Student: The binder covers a stretch of strands, loops and helices on the IrrE N-terminal-like domain-containing protein from Nocardioides.

The target sequence is MREPVRSNHHPWRRFGQLTDWSLRWAELPEGVMGVTCHRSRTVTLAVGMSQAERRCTIAHETEHILRGPVDRAAAAREERIIDRTVAGLLLPRGGEVVDALVSARGHLETAADGLWVDDYLLQVRLATLNASDQLDAARRLAGVLI

The starting minibinder is MSEEEEDEQLYISFRDKDGELKYNPKDKDIFKEIAKILKSEKFVISPKAMDTSLDDEENEKRFLELLEKALKEAE

Backbone model:
Amino acid sequence: MREPVRSNHHPWRRFGQLTDWSLRWAELPEGVMGVTCHRSRTVTLAVGMSQAERRCTIAHETEHILRGPVDRAAAAREERIIDRTVAGLLLPRGGEVVDALVSARGHLETAADGLWVDDYLLQVRLATLNASDQLDAARRLAGVLI
Amino acid sequence: MSEEEEDEQLYISFRDKDGELKYNPKDKDIFKEIAKILKSEKFVISPKAMDTSLDDEENEKRFLELLEKALKEAE
């Protein structure tokens, strides 16, 4: 009955410390999960997201708040930095990520559900696994019993 | 020109589900669409969902309760 350790980062609590920011939600364009508007100091979340998706999105938008606005020319690079940062904050231990993926028999969605993240963030984290964790995952998913 | 300047004045950043929208950060149609939504009256305001003494699971539960209440009030 052991749960993965996720206690080191609390996205909703962290956002709640930003008392001069407002939280709203709306129907957003397809594919858009959350929006940070620095001028109005609002975060808007898409209606209809899962619990894991809301959790990942508020962590992501909180990073936008803390890092401040960037020029649109830098926006793609900024998003990659934020994606990697949030993945590291929510999934700090690669061994637990590997364990979840093995327990899910390689099914990404099932592993992400067990880790309380969405599929996209899990993919970001998997791309940053060190070589030891990558090898461990490959061996255990191939059914090697050594 | 003035529409692009207005979009930049909104200082909008966003998260997209699959990352594909990130590669077109200057797509004015998506930013204009977002800006229009942000100015609409369809927003539900949730002023006090977060409590730093609670874990994330409890805060998410409270957030979901406030969302459902706000949606009922918007009927």

How do they meet?

Tutor: Every structure and binding effect here is computed, not measured. The binder's strand pairs with the target's backbone around M33 to T36, its first helix lies against target P29, and its second reaches target W12 and W25.

Student: How would binding shift if the binder took on E33R?

Tutor: It is predicted to weaken. Binder E33 rests against target P29, and with arginine the complex cannot be placed reliably. The charge reversal may matter, but that contact doesn't explain the loss.

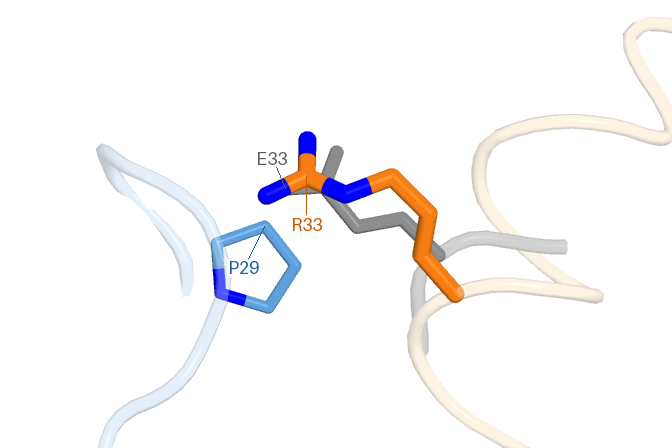
E33R beside target P29, with the old side chain gray, the new one orange and target residues blue. Here and below, any dashes link polar atoms that lie close in one sampled model; the discussion ignores those that don't recur across predictions.

Student: True or false: F43V+L54F would favor binding.

Tutor: False; the prediction is weaker binding, with an uncertain pose. Originally, binder F43 touches target R24, A26 and T44, and the backbone of binder L54 hydrogen-bonds to target R13. Either substitution could be responsible.

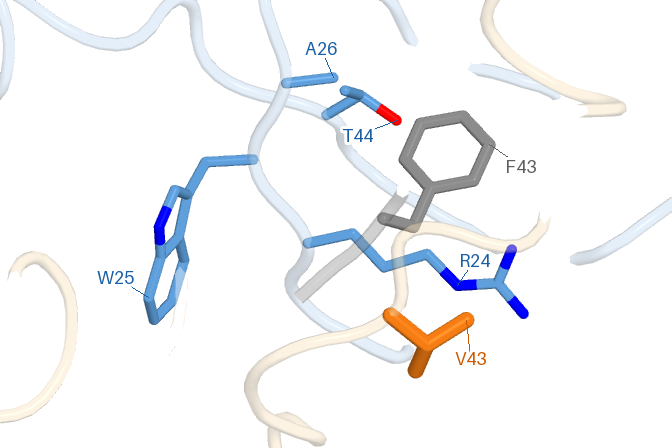
F43V, laid onto the earlier pose, near target R24, W25, A26 and T44.

Student: K17R+V44Q: keep or toss?

Tutor: Either, since predicted binding hardly moves, so the starting design stays. Arginine preserves K17's backbone bond to target G31 and salt bridge to target E53, as another long cation might. Glutamine loses V44's backbone bond to target W25, while binder Y23 gains contact with target A75.

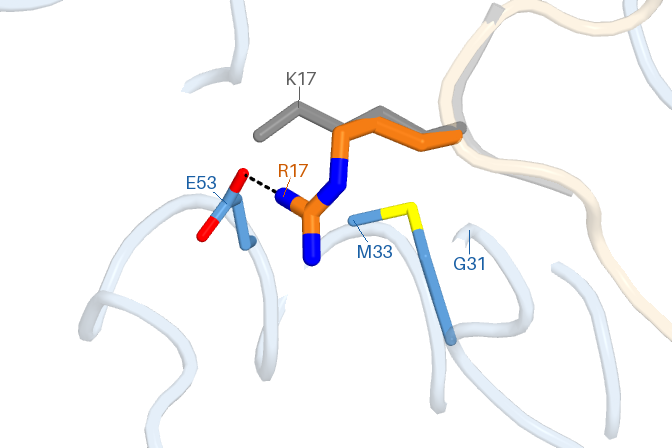
K17R with target G31, M33 and E53.

Student: What would L21S do to binding?

Tutor: It would probably not shift, and is not carried forward. Binder L21 only grazes target E30 to V32, and serine makes no consistent contact, so there seems little to lose. Nearby, binder E20 takes over K22's contact with target E79.

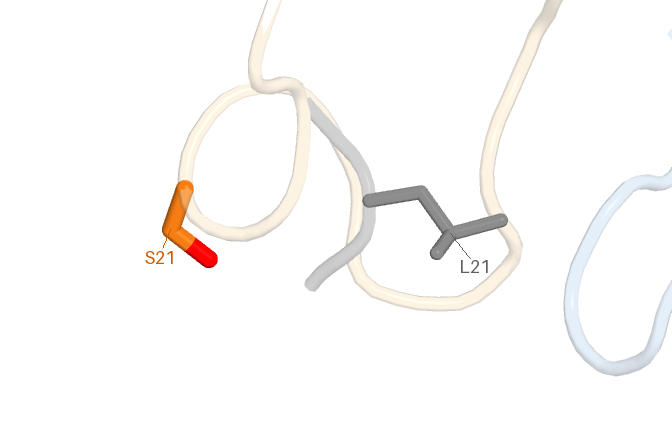
L21S, with the old binder laid onto the new pose and no target residue close enough to draw.

Student: True or false: F43G+E60D would favor binding.

Tutor: True in the prediction, making this the best design so far. The shorter acid at binder position 60 keeps its salt bridge to target R54 and moves its hydrogen bond from target W12 to Q51. Binder D56 now bonds to W12's backbone. Glycine gives up F43's packing, so that ring appears dispensable, though neither substitution can be credited alone.

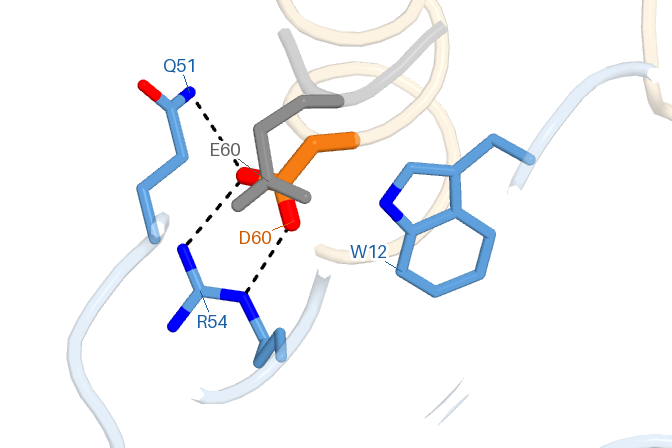
E60D among target W12, Q51 and R54.

Student: Building on that, do we keep or toss K17W+G43L?

Tutor: Toss; predicted binding falls sharply, and no dependable pose emerges. Binder K17 lies against target G31 and M33, where a broad indole may not fit. Leucine could also disturb a loop that benefits from glycine's flexibility.

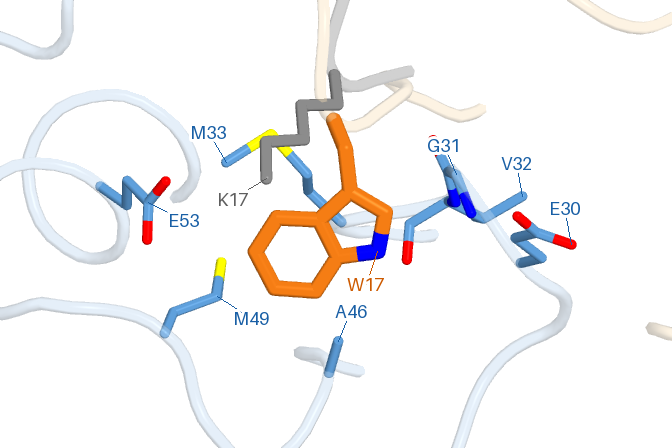
K17W near target E30 to M33 and E53.

Student: How would binding respond to F14V?

Tutor: It would likely weaken. Binder F14 spans target V32 and V35, whereas valine reaches only V32, and binder R15 loses its backbone bond to target E61. The larger ring presumably covers this hydrophobic patch better.

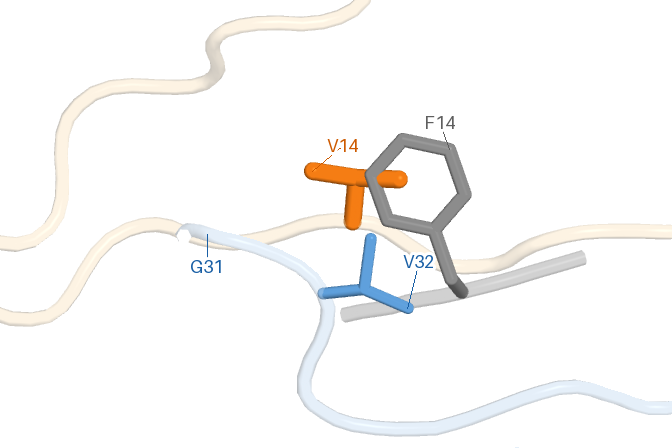
F14V, with the old binder laid onto the new pose, beside target G31 and V32.

Student: True or false: I34M+L71I would favor binding.

Tutor: False; binding is predicted to be much weaker, and the pose is unresolved. Binder I34 nestles against target P29, V32 and V35, and binder L71 against target W25. Both replacements remain hydrophobic, which suggests that shape matters at one or both sites.

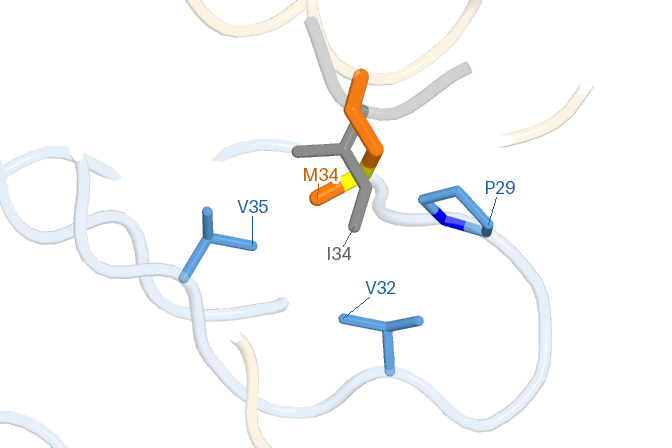
I34M with target P29, V32 and V35.

Student: Is S13T+V44I one to keep?

Tutor: Toss it; modelled binding worsens. Binder S13 pairs with the backbone of target T36, but threonine pairs with M33 and G34 instead, suggesting that the strand slips out of register. Binder R15 also loses its hold on target C56 and E61. At binder position 44, isoleucine touches target R24 just as valine does in the best design so far.

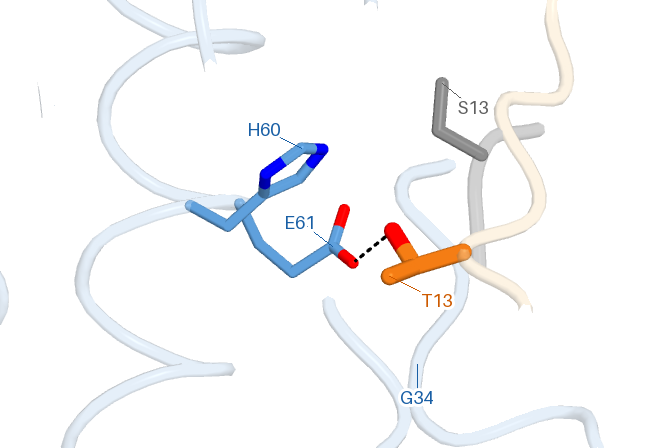
S13T, with the old binder laid onto the new pose, near target G34, H60 and E61.

Student: How would binding shift with F14V+P47A?

Tutor: It would likely weaken greatly, and the binder's placement is uncertain. The pair removes F14's ring from target V32 and V35, and P47's ring from target F15, W21 and S22. F14V is already unfavorable alone, so this doesn't show what P47A does by itself.

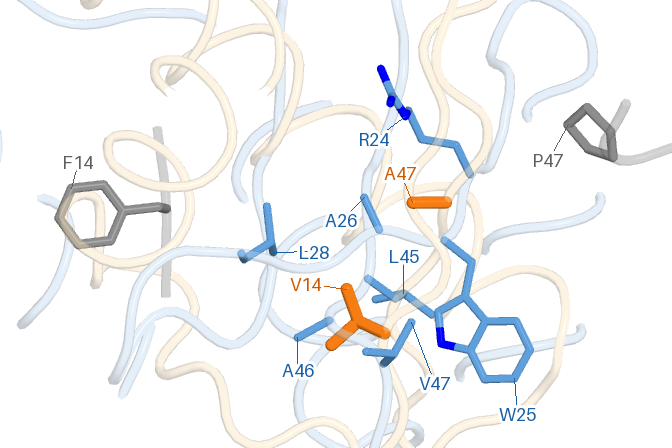
F14V+P47A, laid onto the earlier pose, near target R24 to A26, L28 and L45 to V47.

Student: True or false: D16M+V44E would favor binding.

Tutor: True, by the prediction, and this becomes the best design so far. Binder D16 only skims the target, while methionine settles against target G31 and V32, plausibly a better home for a nonpolar chain. Glutamate keeps V44's contact with target R24 and adds a hydrogen bond to target S22. The binder's N-terminus also gains contacts at target R72 and A73, so the credit cannot be divided.

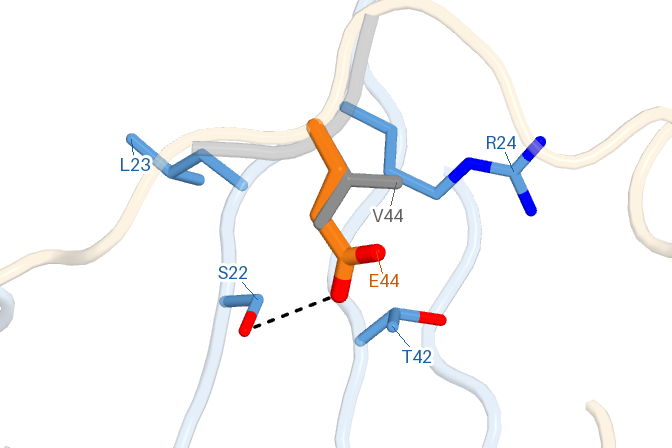
V44E with target S22, L23, R24 and T42.

Student: Keep or toss E41A?

Tutor: Keep; predicted binding improves, so we build on it. Binder E41 hardly reaches target R24, whereas alanine sits against it. Opposite charges seem to offer little without a salt bridge, and a small residue may let the loop approach. Binder L64 and L67 also gain contacts with target W25 and L23, respectively.

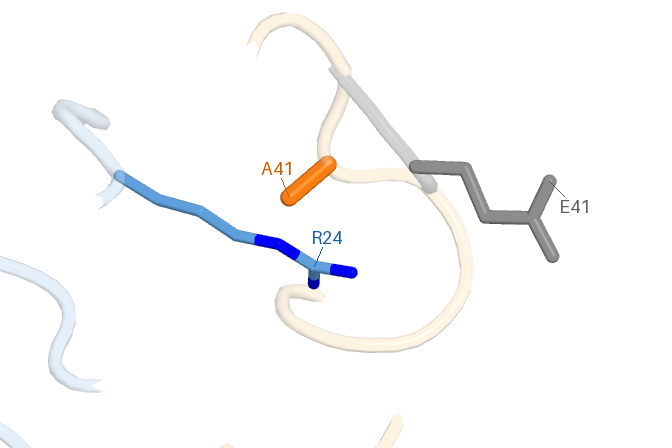
E41A beside target R24.

Student: What happens to binding with L10M+I12M?

Tutor: It is expected to weaken greatly. Binder L10 bonds to the backbone of target V70 and leans on R72; methionine only brushes that loop. Binder position 12 shifts from target C37 to V35, and the N-terminal contacts with target R72 and A73 disappear. Flexible methionines may hold this segment less firmly than branched side chains.

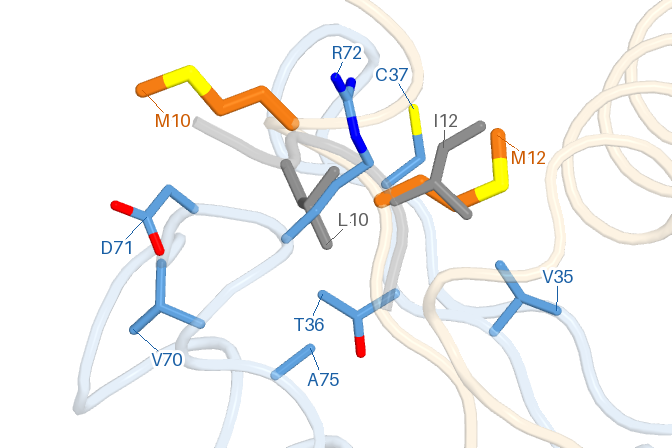
L10M+I12M near target V35 to C37, V70 to R72 and A75.

Student: True or false: P47A alone would favor binding.

Tutor: True; predicted binding improves, giving a new best design so far. Alanine keeps binder P47's contacts with target F15 and G16 and gains a backbone hydrogen bond to target W21. Proline lacks an amide hydrogen and restricts the backbone, so replacing it may permit that pairing. This contrasts with its pairing with F14V, though the background also differs.

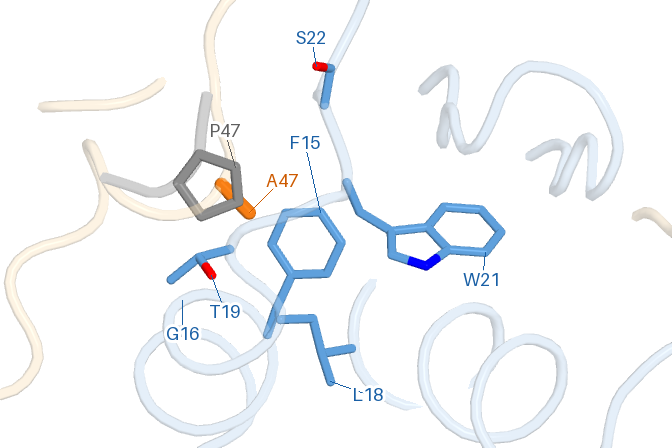
P47A with target F15, G16, L18, T19, W21 and S22.

Student: F14V+A70V: keep or toss?

Tutor: Toss; computed binding is far worse. Valine at binder position 14 again covers only half the patch, this time target V35, and binder R15 loses contact with target M33. Binder position 70 has no lasting target contact either way, but may still contribute to the loss.

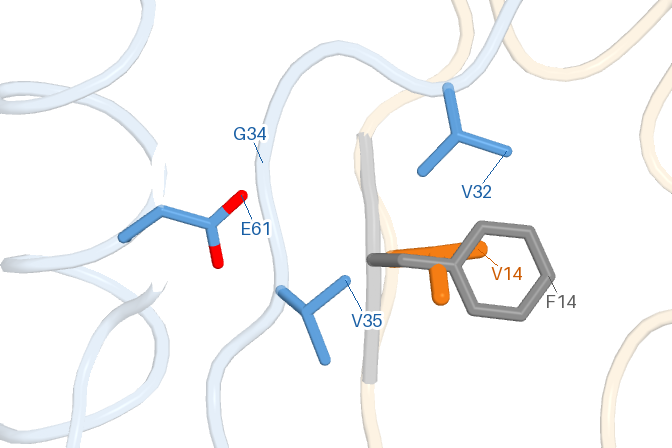
F14V near target V32, G34, V35 and E61.

Student: How would binding shift with D51S?

Tutor: It would likely weaken greatly, with no trustworthy pose. Binder D51 has no regular partner on the target, so the contacts don't explain this. It might help shape the binder's own loop.

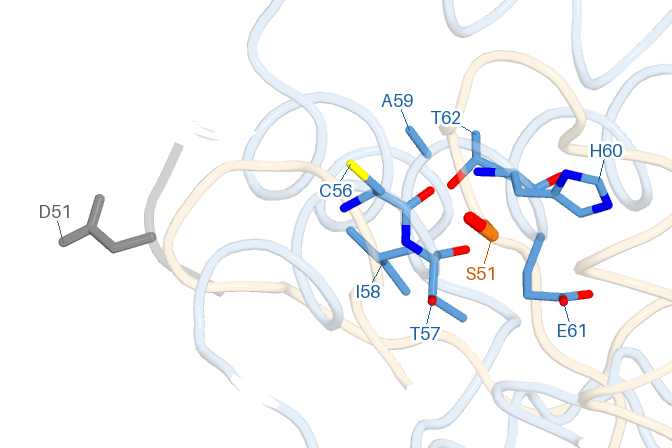
D51S, laid onto the earlier pose, near target C56 to T62.

Student: True or false: A70V alone would favor binding.

Tutor: False; predicted binding drops steeply, and the pose is again doubtful. Binder A70 makes no sustained target contact, so the interface offers no explanation. Valine is bulkier and less suited to helices, and may disturb the binder's fold.

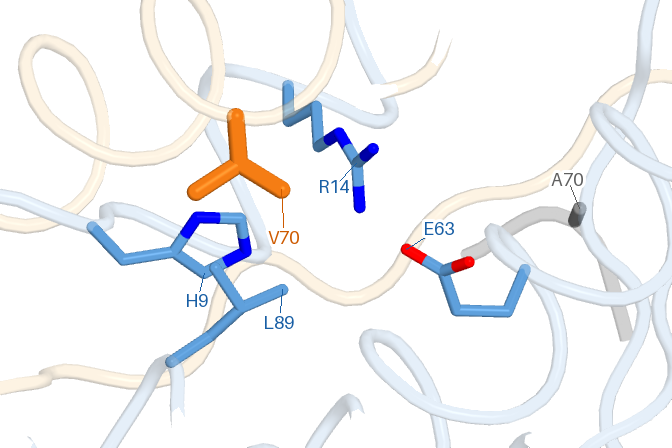
A70V, laid onto the earlier pose, near target H9, R14, E63 and L89.

Student: Which design comes out best overall?

Tutor: The one carrying D16M+E41A+F43G+V44E+P47A+E60D. It is predicted to bind far better than the start, with a confidently modelled interface.

Its sequence is MSEEEEDEQLYISFRMKDGELKYNPKDKDIFKEIAKILKSAKGEISAKAMDTSLDDEENDKRFLELLEKALKEAE

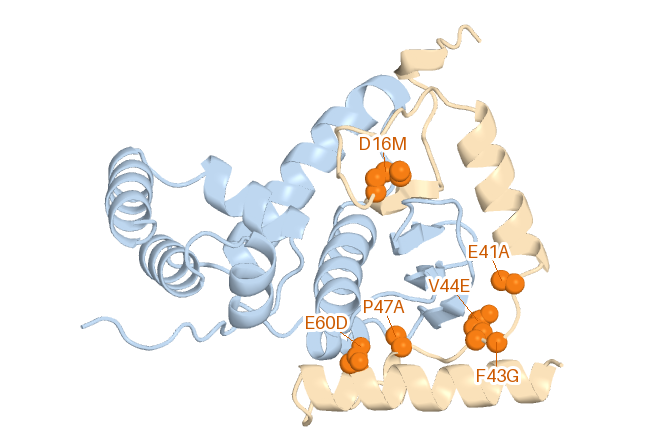
The final complex, with the target pale blue, the binder pale orange and side chains that differ from the start as orange spheres.

Student: So what does this target want from a binder?

Tutor: The predictions favor a strand held in register by backbone bonds from binder Y11, S13, R15 and K17, with R15 also forming a salt bridge to target D118. They favor a large hydrophobic side chain at binder position 14, joined by M16 and I34, over the target's V32 region. On the second helix, binder F63, L64, L67 and L71 cover target W12, L23 and W25.

Small residues suit binder positions 41, 43 and 47, where the loop follows target W21 to R24. Acids at binder positions 44 and 60 meet target R24 and R54. The substitutions at 16, 43, 44 and 60 are supported only in pairs.

The predictions disfavor valine at binder position 14, arginine at 33, and methionines at 10 and 12 together. They also favor leaving binder D51 and A70 alone, even though neither has a steady target contact.